# Editing an antibody against maltose O-acetyltransferase

The target is maltose O-acetyltransferase from Actinomycetes: MLAGELYRADDPELQAGLRRAAELQRRFNDGGDPAVLRELLGSVGEDAEVRPPLYVDYGSHVTIGPRAFLNYGAVLLDVAPITIGADAQIGPGVQLLTPTHPLDARLRDKWEAAEPITLHDNVWLGGG

The starting antibody Fv, with heavy and light chains each numbered sequentially: VH: EVQLVQSGAEVKKPGSSVKVSCKASGYIFNIHSINWVRQAPGQGLEWMGEINLLFDATFYAQKFQGRVTITADKSTSTAYMELSSLRSEDTAVYYCARLGLQILLFLGLDYWGQGTTVTVSS VL: DIQMTQSPSSLSASVGDRVTITCRISENVGYYFAWYQQKPGKAPKLLIYAADFLEDGVPSRFSGSGSGTDFTLTISSLQPEDFATYYCQHDSSDELTFGQGTKLEIK

In silico complex, binder last:
């Protein structure tokens, strides 16, 4: 994620990434196909499991380590990178939201800052 | 299977208020936004405002600022729109509609309630 | 503020015709754009989102194109159930704004 202009609605390269992610995430959420998940996310470690539905912005800024498990309904807003370590156990409906400072009234229009989120290896998060 | 079911028609006098409900089912209510759109007889669609439940943020169209209040009850998956100081030109069908989650991409208002007719007459 | 012009305001056409409806916006809105169909007495129905993505369940004769300031909805071969009013919509900085509508009538 590049600073500043990455939040503009009219940036065609950022829009292309978002449109690709929207298409792949619909396909994954329709059937749960691991091959589609690997196309959507930046990397998916060996034997990792993600249960649909999954919600992302880019998808490509999400890294999931080996044998990690994400239960259904995860929201991973990866404006900045999200890293989930090996063997992590993530309960249903977990929200990892990298945007931190919306300065205008509508969140999708402008983000002044986003900070990466890292869940280390062997982390366990309960639902919600 | 997504449904938005709105409260029934209302007849109101000028100067009063109306509160329309919109009960959602079939999806994760707390991570989407609900938008309110009205349509006066024979007229086009007019956006009134939005409540984003993921970030607990509410936005109003400039035209309705100060007269409209949009709220939600996450425990009942219900959104509300209240319009105060009603006038005859507020006679319209009022719709709630869901906006998709992907924050940086416009996914459109993909599911709509059936509409609530509000008639303002003396 | 952002101005949006939907054209035409009404259109008469026959079953089987190719129909084109346009929206022009005074500012670049990227792909923050959608098209809706509304039949009398019914709620609007989303047809096209993100400028050119076909909503699930919408017939493939509908397509969207454009980005930035100029957007087009095309119906490749008009069917009897397509006679309706069509609305464009953008979602940019401050507000969601709908076009004035295009009433598509049978010739």

All structures and binding effects here come from computation, not measurement.

## Candidate 1

Problem: Light Phe53 rests on target Arg19, and light Leu96 grazes target Arg106. Is changing light phenylalanine 53 to leucine and leucine 96 to lysine bad news for binding?

Solution: Neither good nor bad, the prediction says, so the start remains the parent sequence. Leucine keeps the Arg19 contact, while lysine puts a like charge near Arg106.

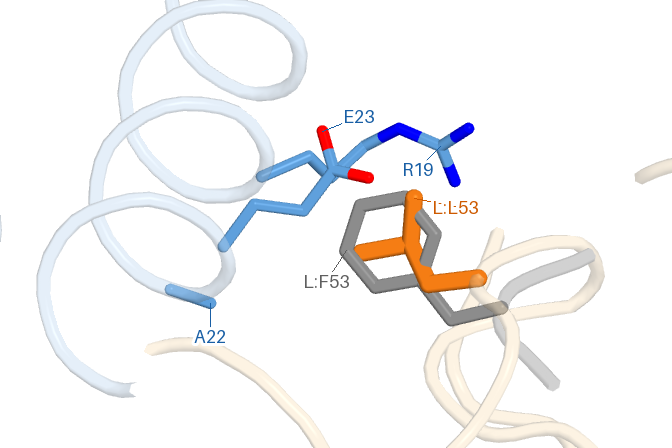
Light phenylalanine 53 (gray) to leucine (orange), beside target Arg19 (blue). Each close-up shows one of several predicted models, with close polar atoms joined by dashes; a bond that most other predictions lack is treated as absent in the text.

## Candidate 2

Problem: Heavy Phe55 touches target Leu77 and Trp111; light Tyr31 and Tyr32 cover target Gln15, Arg19 and Arg108. Does heavy phenylalanine 55 to glutamine, with light tyrosines 31 and 32 to asparagine and phenylalanine 33 to leucine, push affinity up or down?

Solution: Down, by prediction, with no reliable binding pose. Losing three contacting rings may strip away too much packing.

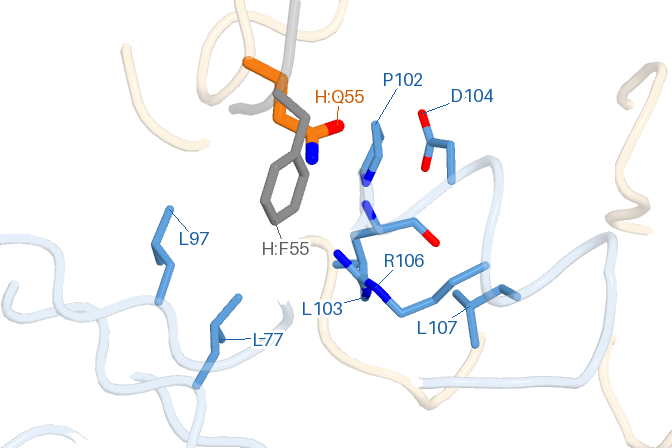
Heavy phenylalanine 55 to glutamine, with target Leu77 and Leu97.

## Candidate 3

Problem: Heavy Leu104 nestles against target Leu18, Asp57 and Tyr58. How does heavy leucine 104 to phenylalanine, with light tyrosine 31 to threonine, phenylalanine 53 to aspartate and serine 92 to asparagine, compare with the parent sequence?

Solution: Its predicted affinity falls short, and its placement is uncertain. Crowding at heavy 104 or losing two rings beside target Arg19 could be responsible.

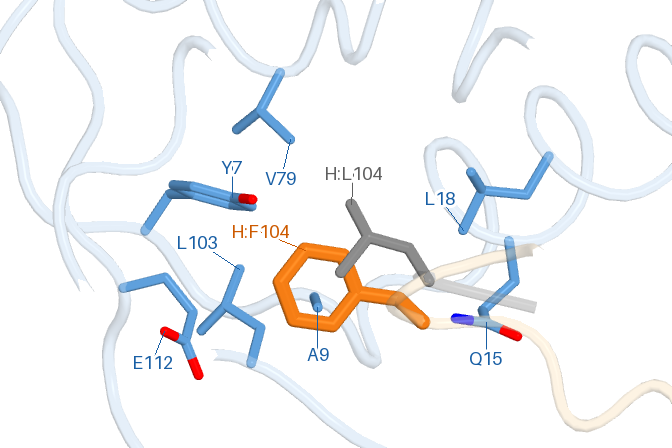
Heavy leucine 104 to phenylalanine, with target Tyr7 and Leu18.

## Candidate 4

Problem: Heavy Glu50 forms salt bridges with target Arg106 and Arg108. Does changing heavy glutamate 50 to aspartate and leucine 104 to isoleucine strengthen binding?

Solution: No, predicted binding weakens, and no clear pose emerges. Both edits preserve chemical character, so geometry may matter: aspartate is shorter, and isoleucine branches nearer the backbone.

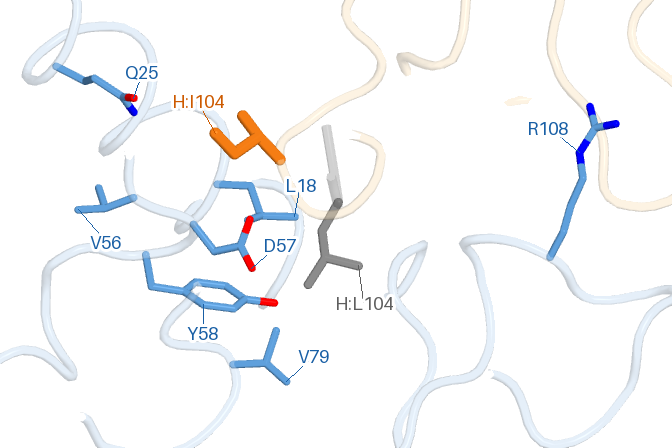
Heavy leucine 104 to isoleucine, with target Leu18 and Tyr58.

## Candidate 5

Problem: Heavy Gln102 hydrogen-bonds to the backbone of target Leu18 and Asp57. Would heavy glutamine 102 to tyrosine and leucine 104 to glutamine, with light asparagine 28 to tyrosine and tyrosine 31 to aspartate, make the binder better?

Solution: Probably not; it looks far worse. The pose is unresolved, but polar glutamine may suit leucine's largely hydrophobic niche poorly.

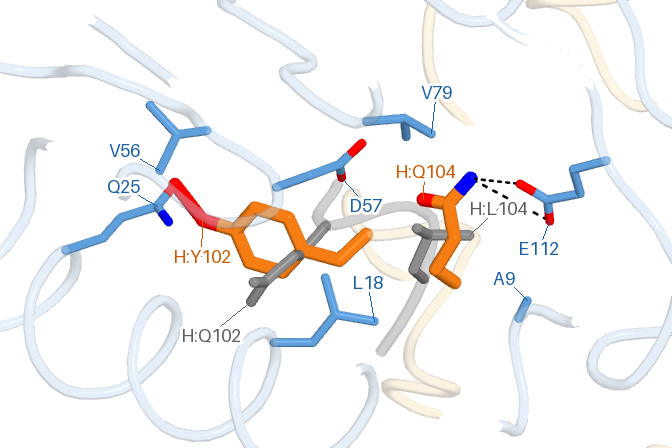
Heavy leucine 104 to glutamine and glutamine 102 to tyrosine, with target Leu18 and Asp57.

## Candidate 6

Problem: Heavy Phe59 lies against target Ala105 and Arg106. Should we expect improvement from heavy phenylalanine 59 to tryptophan, plus edits at glancing contacts: heavy isoleucine 28 to leucine, heavy leucine 99 to phenylalanine and light serine 93 to aspartate?

Solution: No, expect no meaningful change. Heavy Leu28 meets target Tyr55, and tryptophan covers target Leu103 through Ala105, suggesting room for a larger ring.

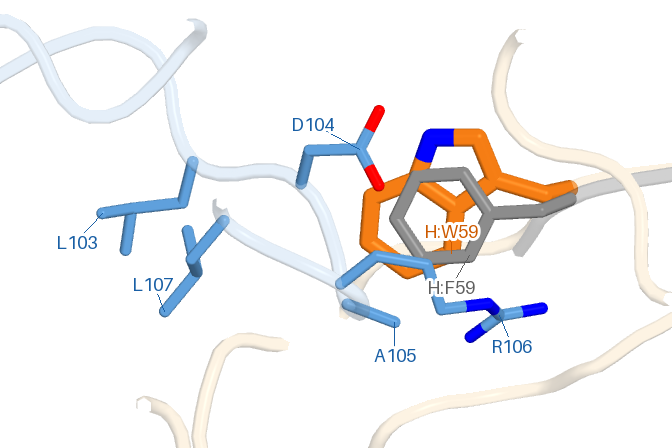
Heavy phenylalanine 59 to tryptophan, with target Asp104 and Ala105.

## Candidate 7

Problem: Light Asp91 forms salt bridges with target Arg106 and Arg108. Is changing light aspartate 91 to glutamine, phenylalanine 53 to alanine, serine 92 to alanine and leucine 96 to methionine bad news?

Solution: No, predicted binding holds level. Glutamine hydrogen-bonds to Arg108, and light Ser93 to target Asp109, perhaps offsetting the lost bridges.

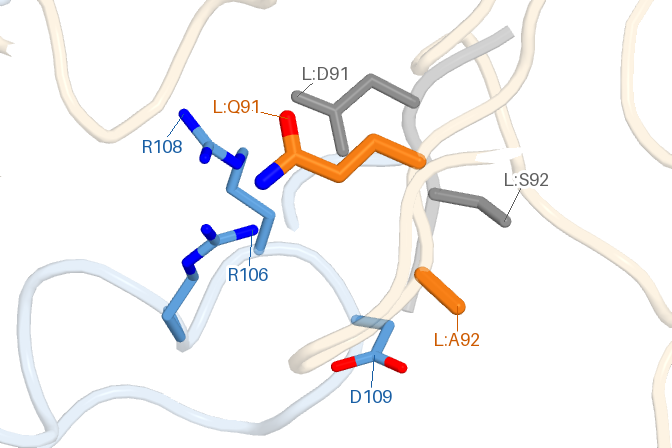
Light aspartate 91 to glutamine and serine 92 to alanine, with target Arg106 and Arg108.

## Candidate 8

Problem: Heavy Leu54 touches target Gln95 and Leu97; light Tyr49 hydrogen-bonds to target Arg26. Which way does affinity move on changing heavy leucines 54 and 104 to phenylalanine, light tyrosine 49 to leucine and light serine 93 to threonine?

Solution: Sharply down, in the prediction. With no trustworthy pose, excess bulk from the new rings is only a guess.

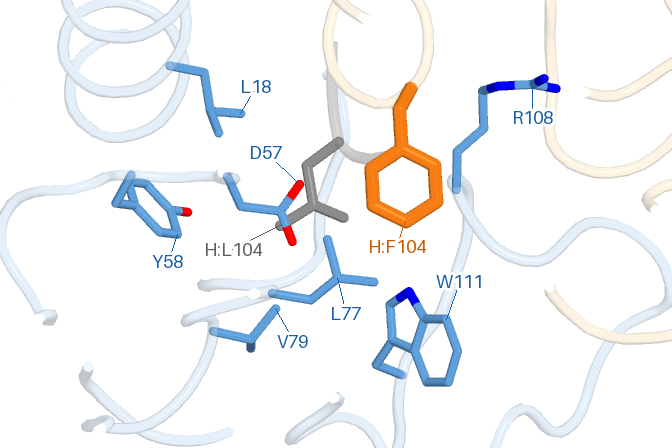
Heavy leucine 104 to phenylalanine, overlaid on the parent's pose, with target Leu18 and Tyr58.

## Candidate 9

Problem: Heavy Ile31 contacts target Tyr55 and Val75; light Asp52 pairs with target Arg19. How does heavy isoleucine 31 to leucine, glutamate 50 to histidine and phenylalanine 55 to leucine, with light aspartate 52 to valine, compare with the parent sequence?

Solution: It falls far short in computed affinity and cannot be placed confidently. Removing two acids that face arginines is a plausible cause.

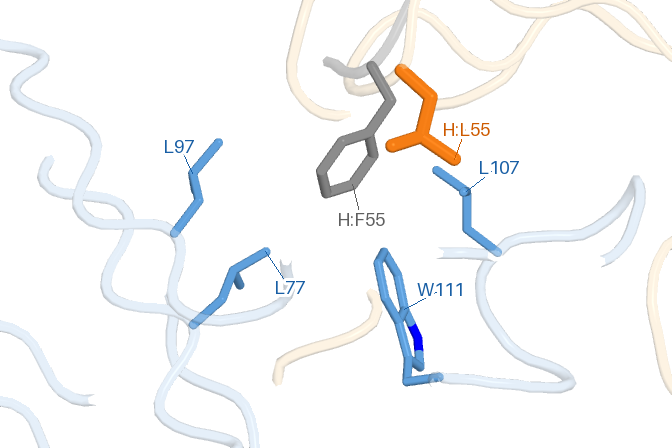
Heavy phenylalanine 55 to leucine, overlaid on the parent's pose, with target Leu77 and Trp111.

## Candidate 10

Problem: Heavy glutamate 50 to glutamine joins light tyrosine 32 to tryptophan, aspartate 52 to tyrosine and phenylalanine 53 to tryptophan. All four original residues touch target arginines. Does stronger binding result?

Solution: No, modelled binding weakens greatly, leaving the pose uncertain. The same two acids disappear, and larger rings apparently cannot compensate.

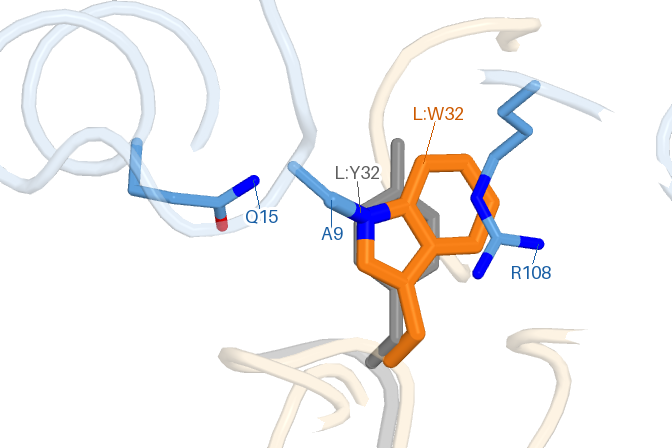
Light tyrosine 32 to tryptophan, with target Gln15 and Arg108.

## Candidate 11

Problem: Light Val29 has no consistent target contact, whereas light Phe53 meets target Arg19. Would light valine 29 to tyrosine and phenylalanine 53 to aspartate help?

Solution: Probably not; the prediction is far worse, with no dependable contacts to explain it. Tyrosine might distort its loop, or aspartate might sit badly beside light Asp52.

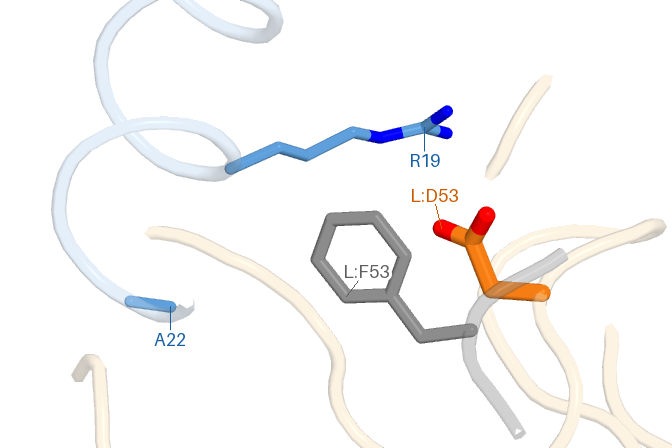
Light phenylalanine 53 to aspartate, with target Arg19 and Ala22.

## Candidate 12

Problem: Heavy Glu50 and light Tyr31 both engage target arginines. Should we expect improvement from heavy glutamate 50 to methionine and leucine 99 to isoleucine, with light glycine 30 to alanine and tyrosine 31 to leucine?

Solution: No, expect a decline. The pose is unclear, though methionine's inability to form salt bridges may contribute.

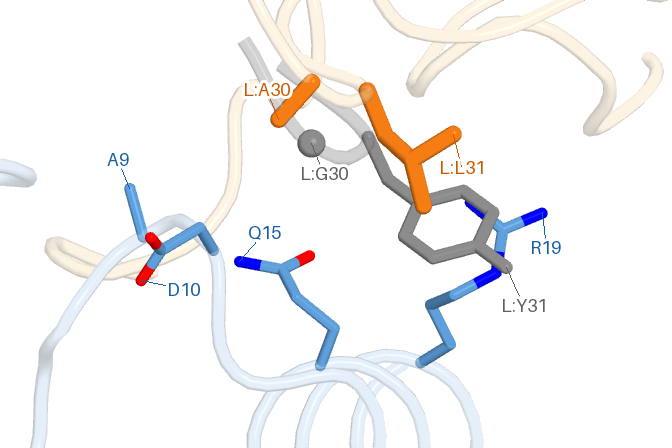
Light tyrosine 31 to leucine and glycine 30 to alanine, with target Gln15 and Arg19.

## Candidate 13

Problem: Heavy glutamate 50 to tyrosine and light phenylalanine 53 to threonine alter partners of target Arg106, Arg108 and Arg19. Is that bad news?

Solution: Yes, predicted binding suffers. Tyrosine hydrogen-bonds to target Asp104, and threonine to Arg19. Since light 53 tolerates losing its ring in candidates 1 and 7, the missing salt bridges seem the likelier cause.

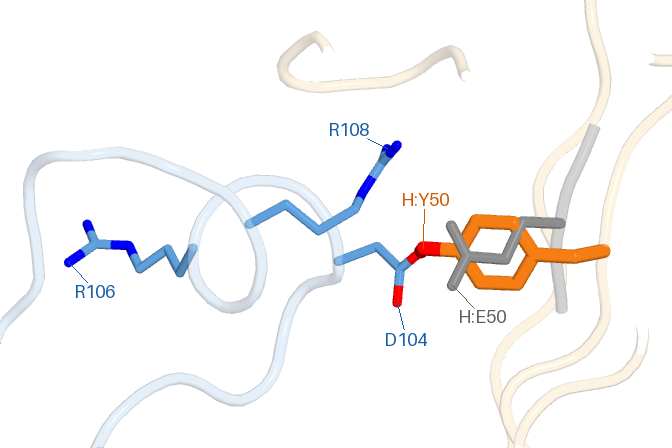
Heavy glutamate 50 to tyrosine, with target Asp104, Arg106 and Arg108.

## Candidate 14

Problem: Heavy Gln102 and Leu104 both engage target Leu18 and Asp57. Does heavy glutamine 102 to leucine and leucine 104 to alanine, with light glycine 30 to arginine and tyrosine 31 to leucine, raise or lower affinity?

Solution: Predicted affinity drops steeply, without a settled pose. Alanine may leave a cavity, and the added arginine may repel the target's own.

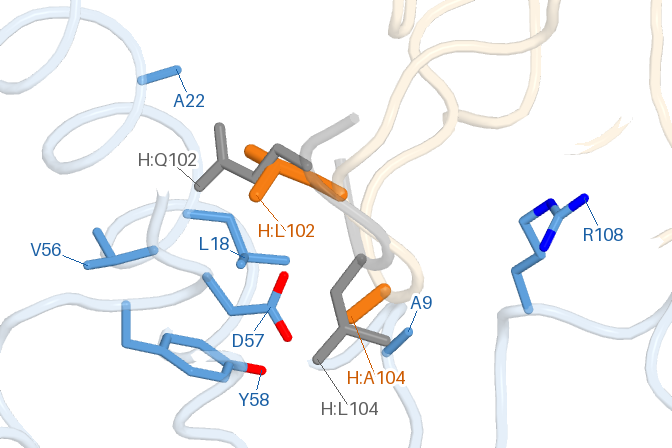
Heavy leucine 104 to alanine and glutamine 102 to leucine, with target Leu18 and Asp57.

## Candidate 15

Problem: Heavy Phe59 touches target Ala105 and Arg106, and light Tyr49 holds target Arg26. How does heavy phenylalanine 59 to tyrosine with light tyrosine 49 to histidine compare with the parent sequence?

Solution: It closely matches the still unedited parent in predicted affinity. Tyrosine gains a hydrogen bond to target Asp104 while histidine releases Arg26, possibly an even trade.

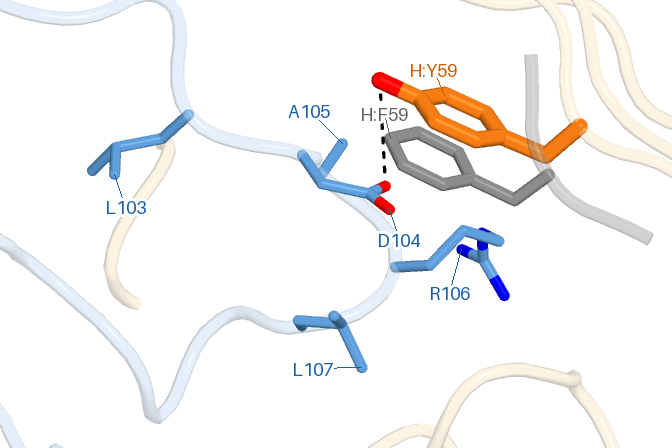
Heavy phenylalanine 59 to tyrosine, with target Asp104 and Arg106.

## Candidate 16

Problem: Heavy Leu101 touches target Tyr55 and Val75; heavy Ile103 meets target Asp57, Leu77 and Trp111. Does heavy leucine 101 to phenylalanine, isoleucine 103 to valine and phenylalanine 106 to serine, with light tyrosine 32 to asparagine, strengthen binding?

Solution: Yes, stronger binding is predicted, and all four edits enter the parent sequence. Phenylalanine rests on Tyr55 and valine on Leu77, while serine and asparagine graze target Arg108. Heavy Trp47 and Leu107 newly reach target Arg106 and Ala22, respectively. Smaller side chains may let the loops resettle, though no single edit can be credited.

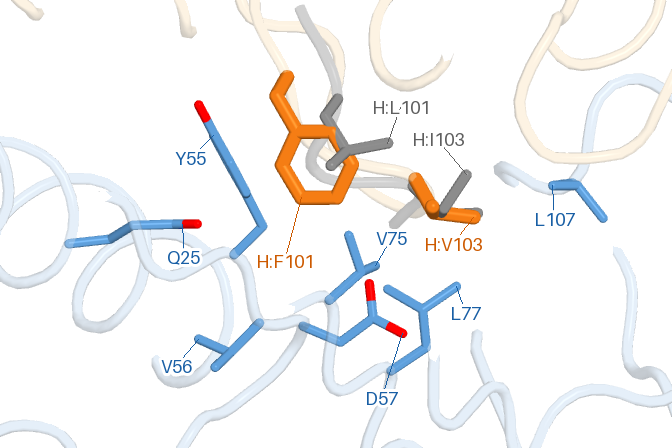
Heavy isoleucine 103 to valine and leucine 101 to phenylalanine, with target Tyr55 and Leu77.

## Candidate 17

Problem: Heavy His32 makes no lasting target contact, and light Tyr31 leans on target Arg19. Would heavy histidine 32 to phenylalanine and light tyrosine 31 to phenylalanine make the binder better?

Solution: Probably, yes; the prediction improves, and both edits stay. Heavy Phe32 reaches target Tyr55, light Phe31 covers target Gln15 and Arg19, and light Glu55 gains a salt bridge to target Arg26. Added aromatic packing may explain the pair's benefit.

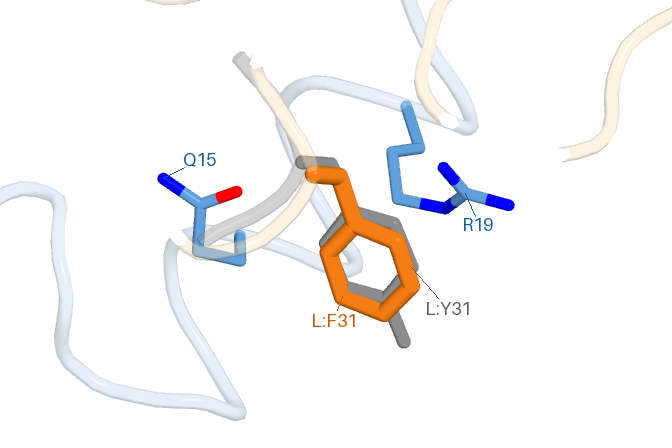
Light tyrosine 31 to phenylalanine, with target Gln15 and Arg19.

## What this target wants

Candidate 17, carrying candidate 16's edits, is the best design, predicted to bind far better than the start: VH: EVQLVQSGAEVKKPGSSVKVSCKASGYIFNIFSINWVRQAPGQGLEWMGEINLLFDATFYAQKFQGRVTITADKSTSTAYMELSSLRSEDTAVYYCARLGFQVLLSLGLDYWGQGTTVTVSS VL: DIQMTQSPSSLSASVGDRVTITCRISENVGFNFAWYQQKPGKAPKLLIYAADFLEDGVPSRFSGSGSGTDFTLTISSLQPEDFATYYCQHDSSDELTFGQGTKLEIK

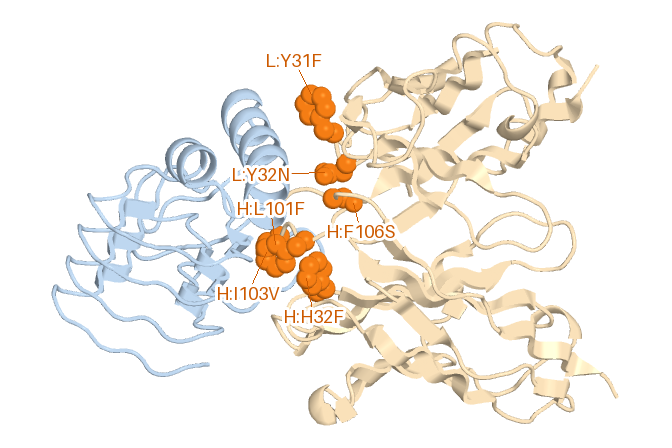
The final complex, with the target pale blue, the binder pale orange and edited side chains as orange spheres.

The final interface is modelled with moderate confidence, and edits always come in groups, so lessons about single positions are inferences.

The predictions favor a hydrophobic center. Heavy Ile31, Phe32 and Phe101 gather around target Tyr55, heavy Phe55 and Val103 cover target Leu77 and Trp111, and heavy Leu104 and Leu105 meet target Leu18.

Around it, they favor acids facing arginines: heavy Glu50 and light Asp91 for target Arg106, light Asp52 for target Arg19, and light Glu55 for target Arg26. Rings at heavy 59 and light 31, 49 and 53 lie against those same arginines, although heavy 59 accepts other aromatics and light 49, 53 and 91 tolerate some substitutions.

The predictions argue most consistently against replacing heavy Glu50 or Leu104: every candidate that does so fares worse, even with conservative edits. Removing heavy Phe55, heavy Gln102 or light Asp52, or placing aspartate at light 53, also looks risky.